Interviewer: The target is a thioesterase from an Acidimicrobiia bacterium, and the binder is a 73-residue minibinder. What are the two sequences?

Designer: Here they are, one chain each.
Target: MTLEPGARGRAERTVGEADTGESVGSSDLPVLATPVVLALCESATLDTLAGSLPETSTSVSMRIHFDHVRPVPIGRTVLAKARLERVEGRRLTFSVEARDGDGDLIGSGRIVRIVVDRERFVQRIPQEP
Starting binder, the first baseline: RFTVERRYGPLGLNAVYLKDEDGNIRVILAPIRTPATERILEELVEAIAKGPSEEEIEEIFDEAVERLEAALQ

The two are predicted to dock like this:
Amino acid sequence: MTLEPGARGRAERTVGEADTGESVGSSDLPVLATPVVLALCESATLDTLAGSLPETSTSVSMRIHFDHVRPVPIGRTVLAKARLERVEGRRLTFSVEARDGDGDLIGSGRIVRIVVDRERFVQRIPQEP
Amino acid sequence: RFTVERRYGPLGLNAVYLKDEDGNIRVILAPIRTPATERILEELVEAIAKGPSEEEIEEIFDEAVERLEAALQ
């Protein structure tokens, strides 16, 4: 099981009313919300890693840098693409970009994911009183 | 120069968002909420509040990632 720089992944979504800034609370505009674009880019990084991690491992996002440069109205399809740029121990660095169906850039950036032990991580998810 | 927002999500996720007027967003995520990870994010917010340069912001973020990565072990 090997992770190699250059691996690619993608994710796409058609913008619905639930994806807007108004709906998620990030703005008062009826356009694709920045947090939703970031989540789509994260999905593209997961697609990049599909099948590449041992079953005992998973990964979590820890750092995102993203330039959101173009609004997208409801009804448009958005495609996020990710490319694995570096592997440094457990740290995985991806470049990401999102484009609409016409190929216009919506935004671009970098995501750092950290590979962690699945069982240990799940056991640490909130201790409910 | 930056708007700083601390956000909490389901499953104990905790994040700091830095957003500028030009649409540049930087996020640090603590995927597990513990006293250690909360302290790391608090110190990050305090450091950003001092108005660091672009280079200093990168150093602050790099350090936060290293500390958060260690806290996940």
Every statement about binding here is inferred from modelled structures; nothing was measured.

Interviewer: The first mutant changes two residues in the binder's strand 3: isoleucine 25 to glutamine and leucine 29 to glutamate. How does it fare?

Designer: Predicted affinity decreases sharply, so the baseline stays. In the baseline, Ile25 rests on the target's Thr34, and Leu29 covers the target's Ser61, Met62 and Ile64. Both also pair through their backbones with the target strand, at Phe66 and Met62. In the mutant neither new side chain has a pose the model is sure of. A likely reason is that polar and charged groups replace two greasy ones on a largely nonpolar patch, though the pair can't be split.

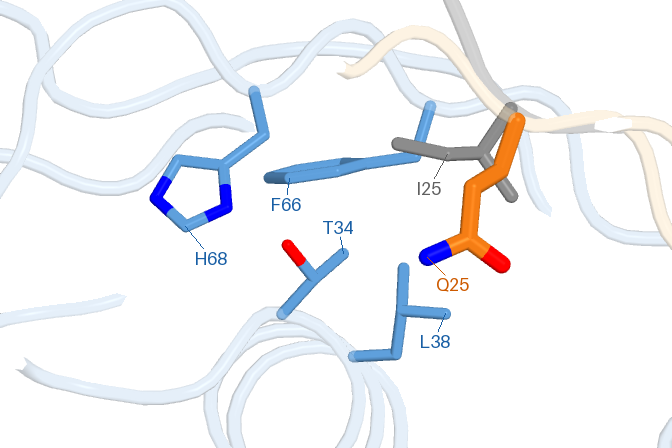
Isoleucine 25 to glutamine, with the old side chain gray, the new one orange and the target's Thr34, Leu38, Phe66 and His68 blue. Here and below, any dashes link polar atoms that lie close in one sampled model; the text goes by what most predictions agree on, which may be fewer bonds.

Interviewer: Next, in the same strand, valine 27 to isoleucine together with leucine 29 to proline?

Designer: This one is predicted to destabilize the complex, and the baseline is kept. Val27 packs against the target's Ile64 and pairs with it backbone to backbone, while Leu29 does the same kind of pairing with Met62. Neither replacement is placed reliably. Proline has no backbone N–H to offer a hydrogen bond, so it is the likelier culprit in a paired strand, but the mutant doesn't isolate it.

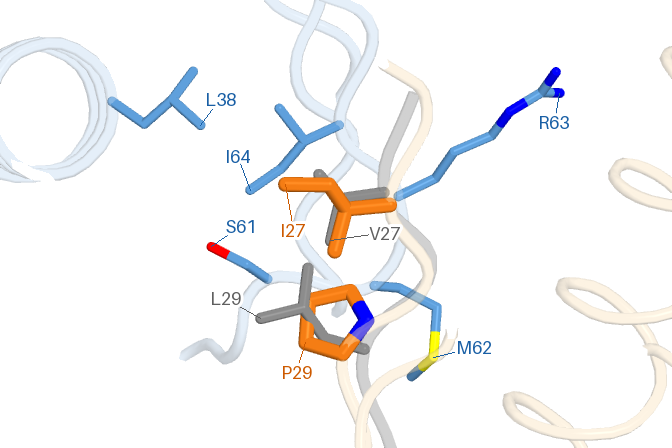
Leucine 29 to proline and valine 27 to isoleucine, beside the target's Ser61, Met62, Arg63 and Ile64.

Interviewer: What about leucine 29 to glutamine with isoleucine 32 to leucine, in the loop after the strand?

Designer: Predicted affinity increases, and this mutant becomes the baseline. Gln29 keeps the backbone pairing with the target's Met62 and still packs on Ser61 and Met62. It gives up Ile64 but adds side-chain hydrogen bonds to Ser61, including its backbone. Leu32 touches Phe121 and Arg124, just as Ile32 did. Elsewhere, Leu11 now meets Pro126 and Asn24 bonds to Asp67. The new hydrogen bonds probably help, since glutamine is polar yet uncharged; the share due to Leu32 is unknown.

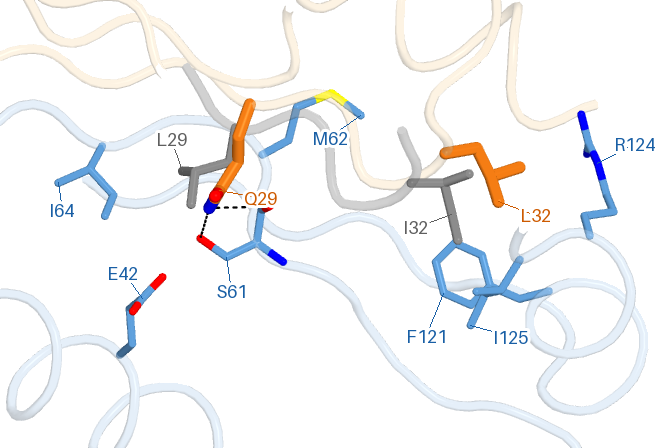
Leucine 29 to glutamine and isoleucine 32 to leucine, near the target's Glu42, Ser61, Met62, Phe121 and Arg124.

Interviewer: On that baseline, leucine 11 to lysine, in a loop, and isoleucine 25 to leucine?

Designer: The complex is predicted to be less stable, so neither mutation is carried forward. Leu11 sits on the target's Pro126, and Lys11 finds no lasting partner. Leu25 keeps its backbone bond to Phe66 but loses Thr34. Asn24 also drops its bonds to His65 and Asp67. Lysine's charge gains nothing from a proline, which may be part of the cost.

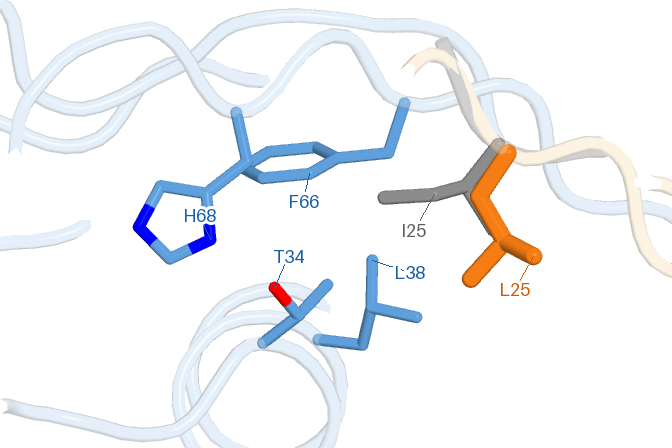
Isoleucine 25 to leucine, with the target's Thr34, Leu38, Phe66 and His68.

Interviewer: Then arginine 26 to leucine, in strand 3, with alanine 71 to valine, near the end of helix 2?

Designer: There is no real change in predicted affinity, and the baseline stands. Leu26 lies against the target's His65 as Arg26 did. Position 71 bonds to Arg124 through its own backbone, which valine retains. The contacts of Leu11 and Asn24 disappear in this model without a visible penalty, so they may matter less than they seem to.

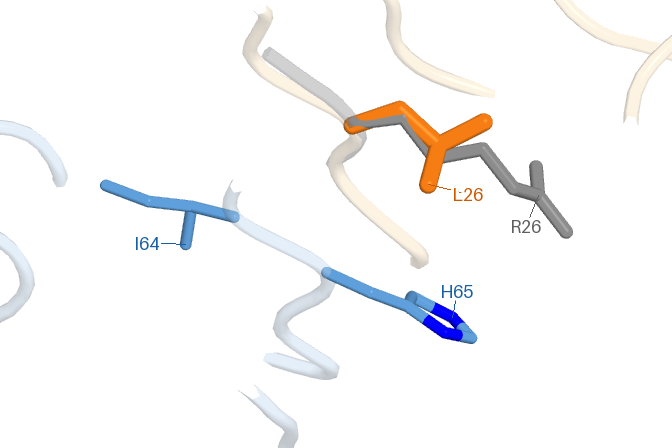
Arginine 26 to leucine, beside the target's Ile64 and His65.

Interviewer: Asparagine 24 to aspartate in strand 3, plus leucine 68 to asparagine in helix 2?

Designer: Predicted affinity stays about level, so the baseline is unchanged. Asn24 hydrogen-bonds to the target's His65 and Asp67; Asp24 holds on to His65 only. Asn68 still packs on Met62, as Leu68 does. Losing the Asp67 bond fits the swap to a negative side chain facing another, but the loss seems to cost little.

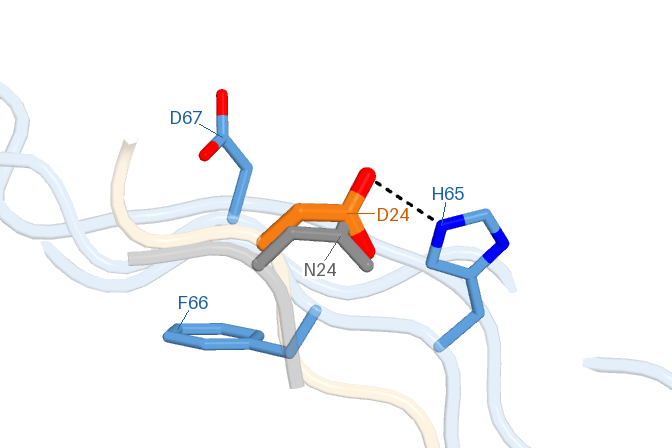
Asparagine 24 to aspartate, near the target's His65, Phe66 and Asp67.

Interviewer: Two lysines now: leucine 11 to lysine again, and leucine 72 to lysine at the end of helix 2?

Designer: This mutant is predicted to destabilize the complex badly, and the baseline holds. Leu72 packs on the target's Ile114 and Phe121. Lys72 keeps Phe121 and touches Met62, but loses Ile114 and brings its positive charge close to Arg90. Lys11 again has no steady contact. Like charges repel, which probably hurts at position 72, though both lysines may contribute.

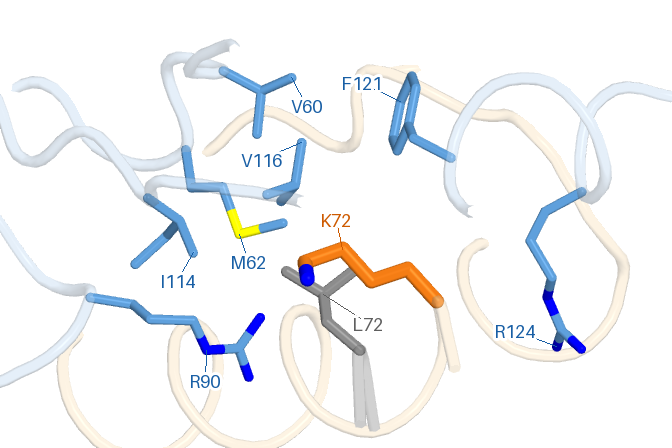
Leucine 72 to lysine, among the target's Met62, Arg90, Ile114, Phe121 and Arg124.

Interviewer: How about two subtler swaps, leucine 32 to isoleucine in the loop and leucine 68 to valine in helix 2?

Designer: Predicted affinity falls steeply, and the baseline remains. The contacts don't explain it. Ile32 keeps the target's Phe121 and Arg124 and even reaches Ile125, while Val68 still packs on Met62. Leu11 and Asn24 lose their partners, but the same losses accompany arginine 26 to leucine with alanine 71 to valine, where nothing much changes.

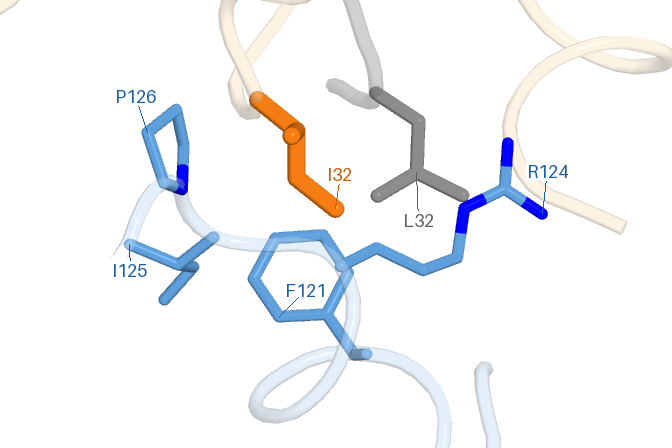
Leucine 32 to isoleucine, with the target's Phe121, Arg124, Ile125 and Pro126.

Interviewer: Proline 10 to glutamate, in the loop beside Leu11, and glutamine 29 to proline?

Designer: A large drop in predicted affinity, so the baseline is kept. Pro10 has no steady contact to lose. Gln29 has its hydrogen bonds to the target's Ser61 and its backbone pairing with Met62, and in the mutant neither new residue is placed with confidence. Proline can't supply the side-chain hydrogen bonds glutamine makes, so position 29 is the more likely source of trouble.

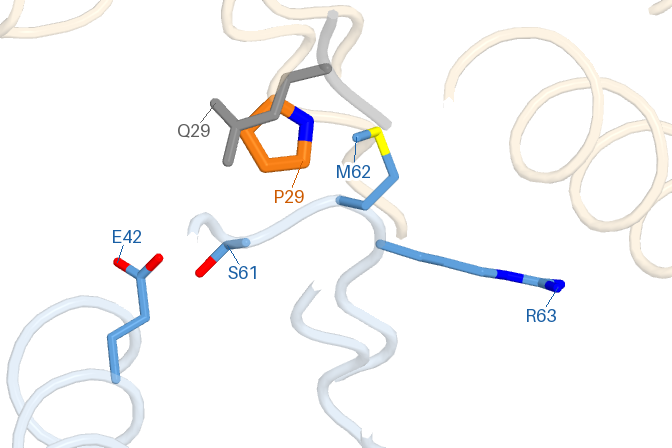
Glutamine 29 to proline, near the target's Glu42, Ser61, Met62 and Arg63.

Interviewer: In helix 2, glutamate 66 to aspartate with alanine 71 to threonine?

Designer: The mutant is predicted to stabilize the complex, and it becomes the new baseline. Glu66 only grazes the target's Arg91, whereas Asp66 forms a salt bridge with it. Thr71 keeps the backbone bond to Arg124 that Ala71 had. The gained pairing of opposite charges is the clearest explanation, though threonine's part isn't tested separately.

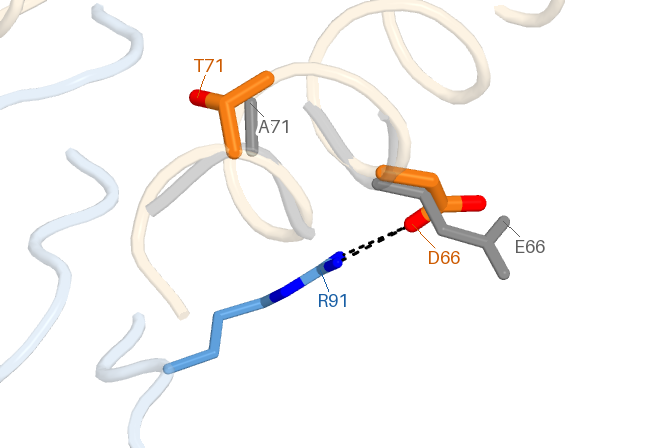
Alanine 71 to threonine and glutamate 66 to aspartate, with the target's Arg91.

Interviewer: From there, alanine 30 to serine, at the end of strand 3, and valine 65 to leucine in helix 2?

Designer: Predicted affinity increases, and both mutations join the baseline. Val65 packs on the target's Arg63 alone; Leu65 covers Arg63, Arg91 and Val112. Ser30 makes only a marginal contact with Met62, where Ala30 had nothing steady. Some contacts shift elsewhere, with Leu72 gaining Met62 and Leu32 losing Ile125. The larger side chain at 65 probably buries more nonpolar surface, which would account for much of the gain.

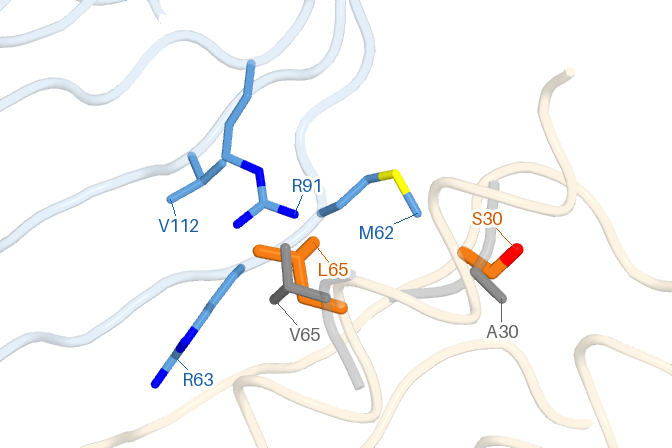
Valine 65 to leucine and alanine 30 to serine, near the target's Met62, Arg63, Arg91 and Val112.

Interviewer: Staying in helix 2, phenylalanine 61 to glutamate and glutamate 69 to phenylalanine?

Designer: That is predicted to weaken the complex severely, and the baseline stays. Glu69 bridges the target's Arg90 and Arg91 and packs on Ile114, while Phe61 has only a slight contact with Arg63. The model can't place either replacement securely. Phenylalanine has no charge to offer two arginines, a plausible reason, though the effect of Glu61 is mixed in.

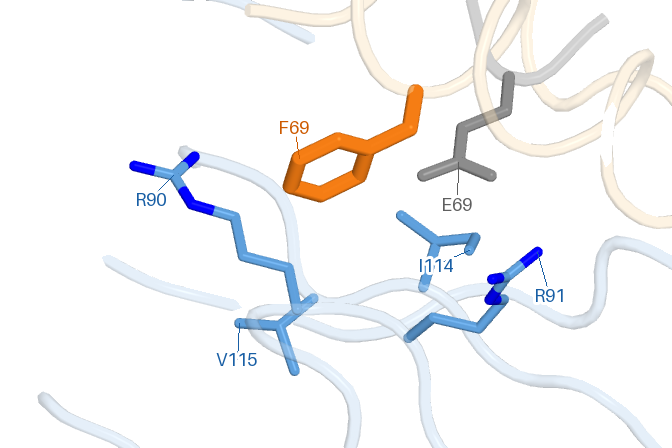
Glutamate 69 to phenylalanine, with the target's Arg90, Arg91, Ile114 and Val115.

Interviewer: Aspartate 62 to asparagine, with leucine 68 to glutamine?

Designer: Predicted affinity decreases, and the baseline is retained. Asp62 forms a salt bridge with the target's Arg63; Asn62 manages a hydrogen bond to the same residue. Gln68 still packs on Met62. Removing a negative charge beside an arginine is the likelier cost, but Gln68 can't be ruled out.

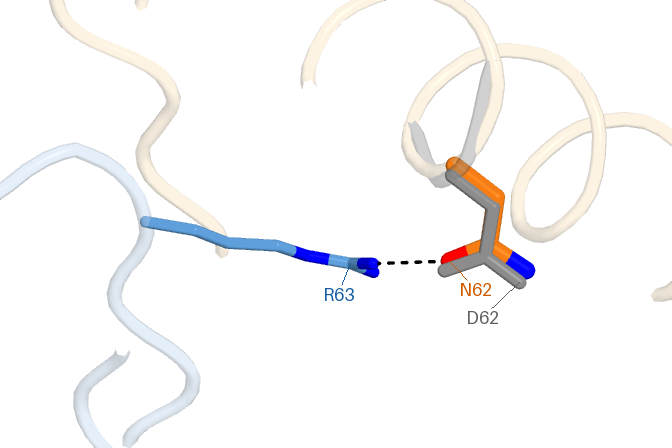
Aspartate 62 to asparagine, beside the target's Arg63.

Interviewer: And leucine 68 to arginine with glutamine 73 to tyrosine, the binder's final residue?

Designer: The complex is predicted to be far less stable, so the baseline doesn't move. Leu68 packs on the target's Met62, and Gln73 only skims Arg90 and Arg124. Neither new side chain gets a dependable position. Arginine brings positive charge to a face already rich in target arginines, which may explain some of the loss.

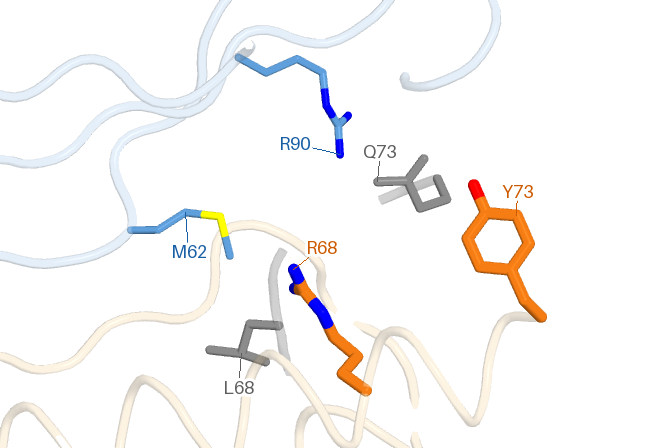
Glutamine 73 to tyrosine and leucine 68 to arginine, laid onto the earlier design's pose, with the target's Met62 and Arg90.

Interviewer: Arginine 7 to glutamate, in strand 1, and leucine 72 to valine?

Designer: Predicted affinity is essentially unchanged, and the baseline carries on. Position 7 has no steady target contact with either residue. Leu72 packs on the target's Met62, Ile114, Val116 and Phe121; Val72 keeps all but Ile114. Valine is smaller but still greasy, which probably suffices here.

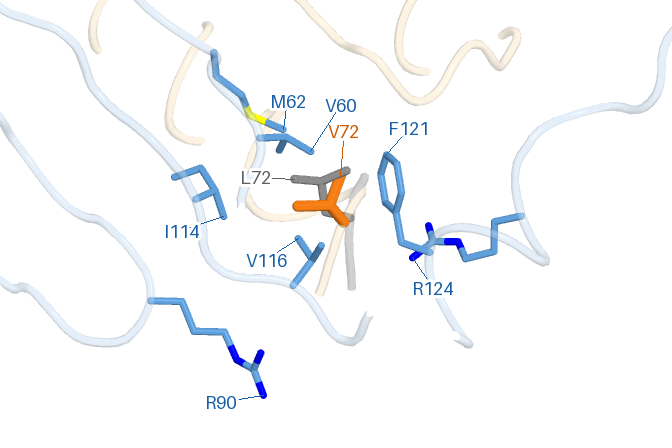
Leucine 72 to valine, among the target's Met62, Ile114, Val116 and Phe121.

Interviewer: Isoleucine 25 to phenylalanine, with aspartate 62 to glutamate?

Designer: The pair is predicted to destabilize the complex, leaving the baseline as it is. Phe25 keeps the backbone bond to the target's Phe66 but loses Thr34, as Leu25 did. Glu62 keeps its salt bridge with Arg63 and adds one with Arg91, so the contacts point to position 25. Phenylalanine may simply be too bulky to settle against Thr34.

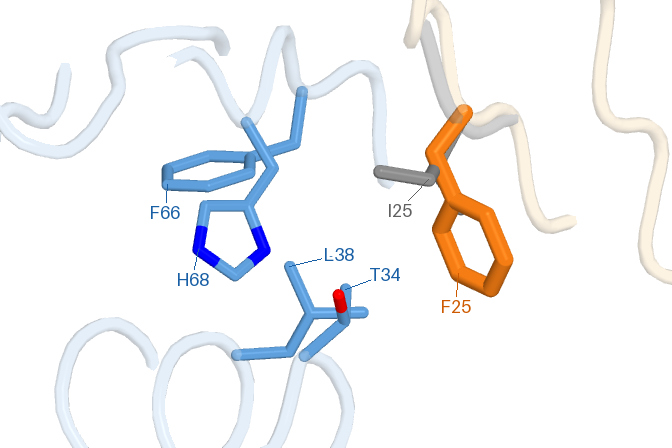
Isoleucine 25 to phenylalanine, near the target's Thr34, Leu38, Phe66 and His68.

Interviewer: Asparagine 24 to aspartate once more, now with phenylalanine 61 to asparagine?

Designer: The prediction barely shifts, and the baseline is kept. Asp24 again bonds to the target's His65 and loses Asp67, whose like charge is now close by. Asn61 makes the same faint contact with Arg63 as Phe61. Any repulsion at Asp67 looks affordable, perhaps because the His65 bond survives.

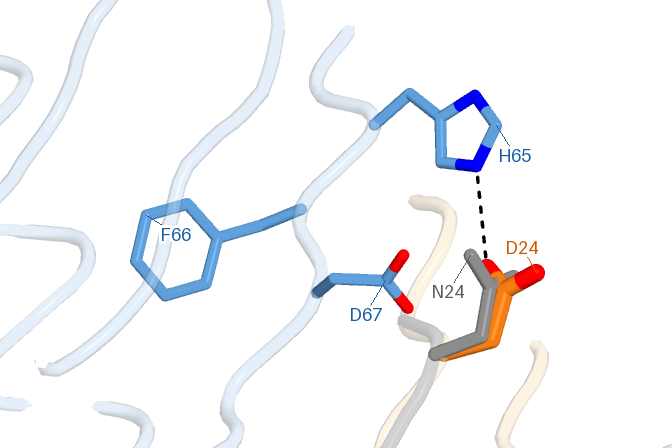
Asparagine 24 to aspartate, with the target's His65, Phe66 and Asp67.

Interviewer: Glutamine 29 to phenylalanine and leucine 72 to alanine?

Designer: Predicted affinity decreases, so the baseline stays put. Gln29 hydrogen-bonds to the target's Glu42 and Ser61. Phe29 can't replace those bonds, although it packs on Ser61, Met62 and Ile64 and keeps the backbone pairing. Ala72 is left with only light touches on Val116, Phe121 and Arg124. Lost polar bonds and lost greasy bulk could each be to blame.

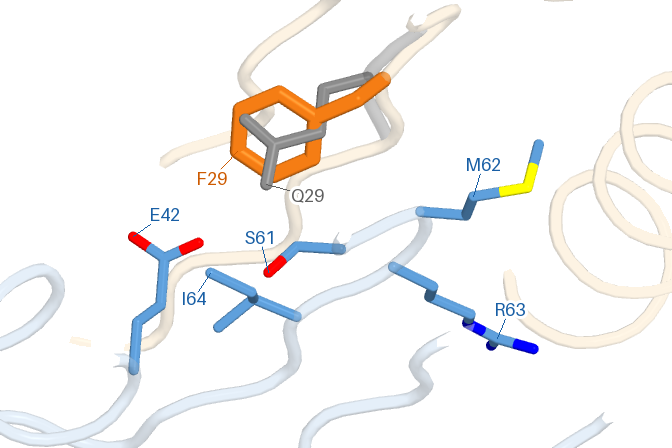
Glutamine 29 to phenylalanine, beside the target's Glu42, Ser61, Met62, Arg63 and Ile64.

Interviewer: Which design is the overall best?

Designer: It is the baseline from the mutant that brings in Ser30 and Leu65. It also carries Gln29, Leu32, Asp66 and Thr71, and its predicted affinity is far higher than the starting design's.
Final binder: RFTVERRYGPLGLNAVYLKDEDGNIRVIQSPLRTPATERILEELVEAIAKGPSEEEIEEIFDEALDRLEATLQ

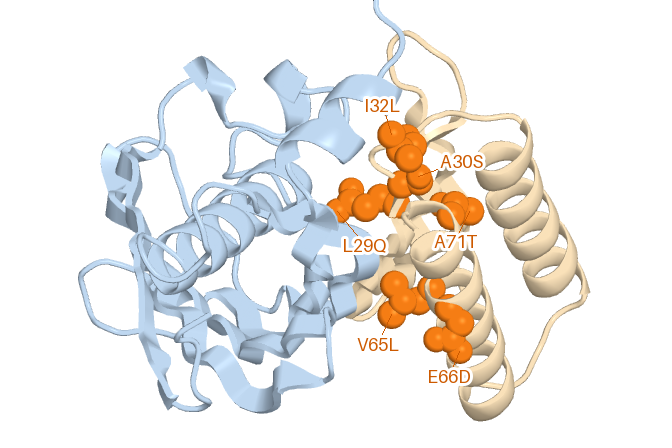
The whole final complex, target pale blue and binder pale orange, with the side chains that differ from the start as orange spheres.

Interviewer: So what does this target want from a binder?

Designer: The predictions favor three things. First, a strand, residues 23 to 29, that pairs backbone to backbone with the target's 62 to 68. Isoleucine suits position 25; glutamine, leucine and phenylalanine all appear in weaker pairs. Glutamine suits 29, while glutamate, proline and phenylalanine come with losses.

Second, acids on helix 2 facing the target's arginines 63, 90 and 91: Glu58, Asp62, Asp66 and Glu69. Avoid adding positive charge nearby, or trading Glu69 for a greasy ring.

Third, greasy side chains where the target is greasy: leucine at 65, and leucine or valine at 72, where lysine and alanine sit in weaker pairs. Leucine is the safer choice at 11 and 32, though the case against isoleucine at 32 is tangled with valine at 68. Position 68 itself is unclear, since asparagine passes there while other changes come with losses. Positions 7, 24, 26 and 71 look tolerant of the changes tried. Most mutations came in pairs, so these are leanings, not proofs.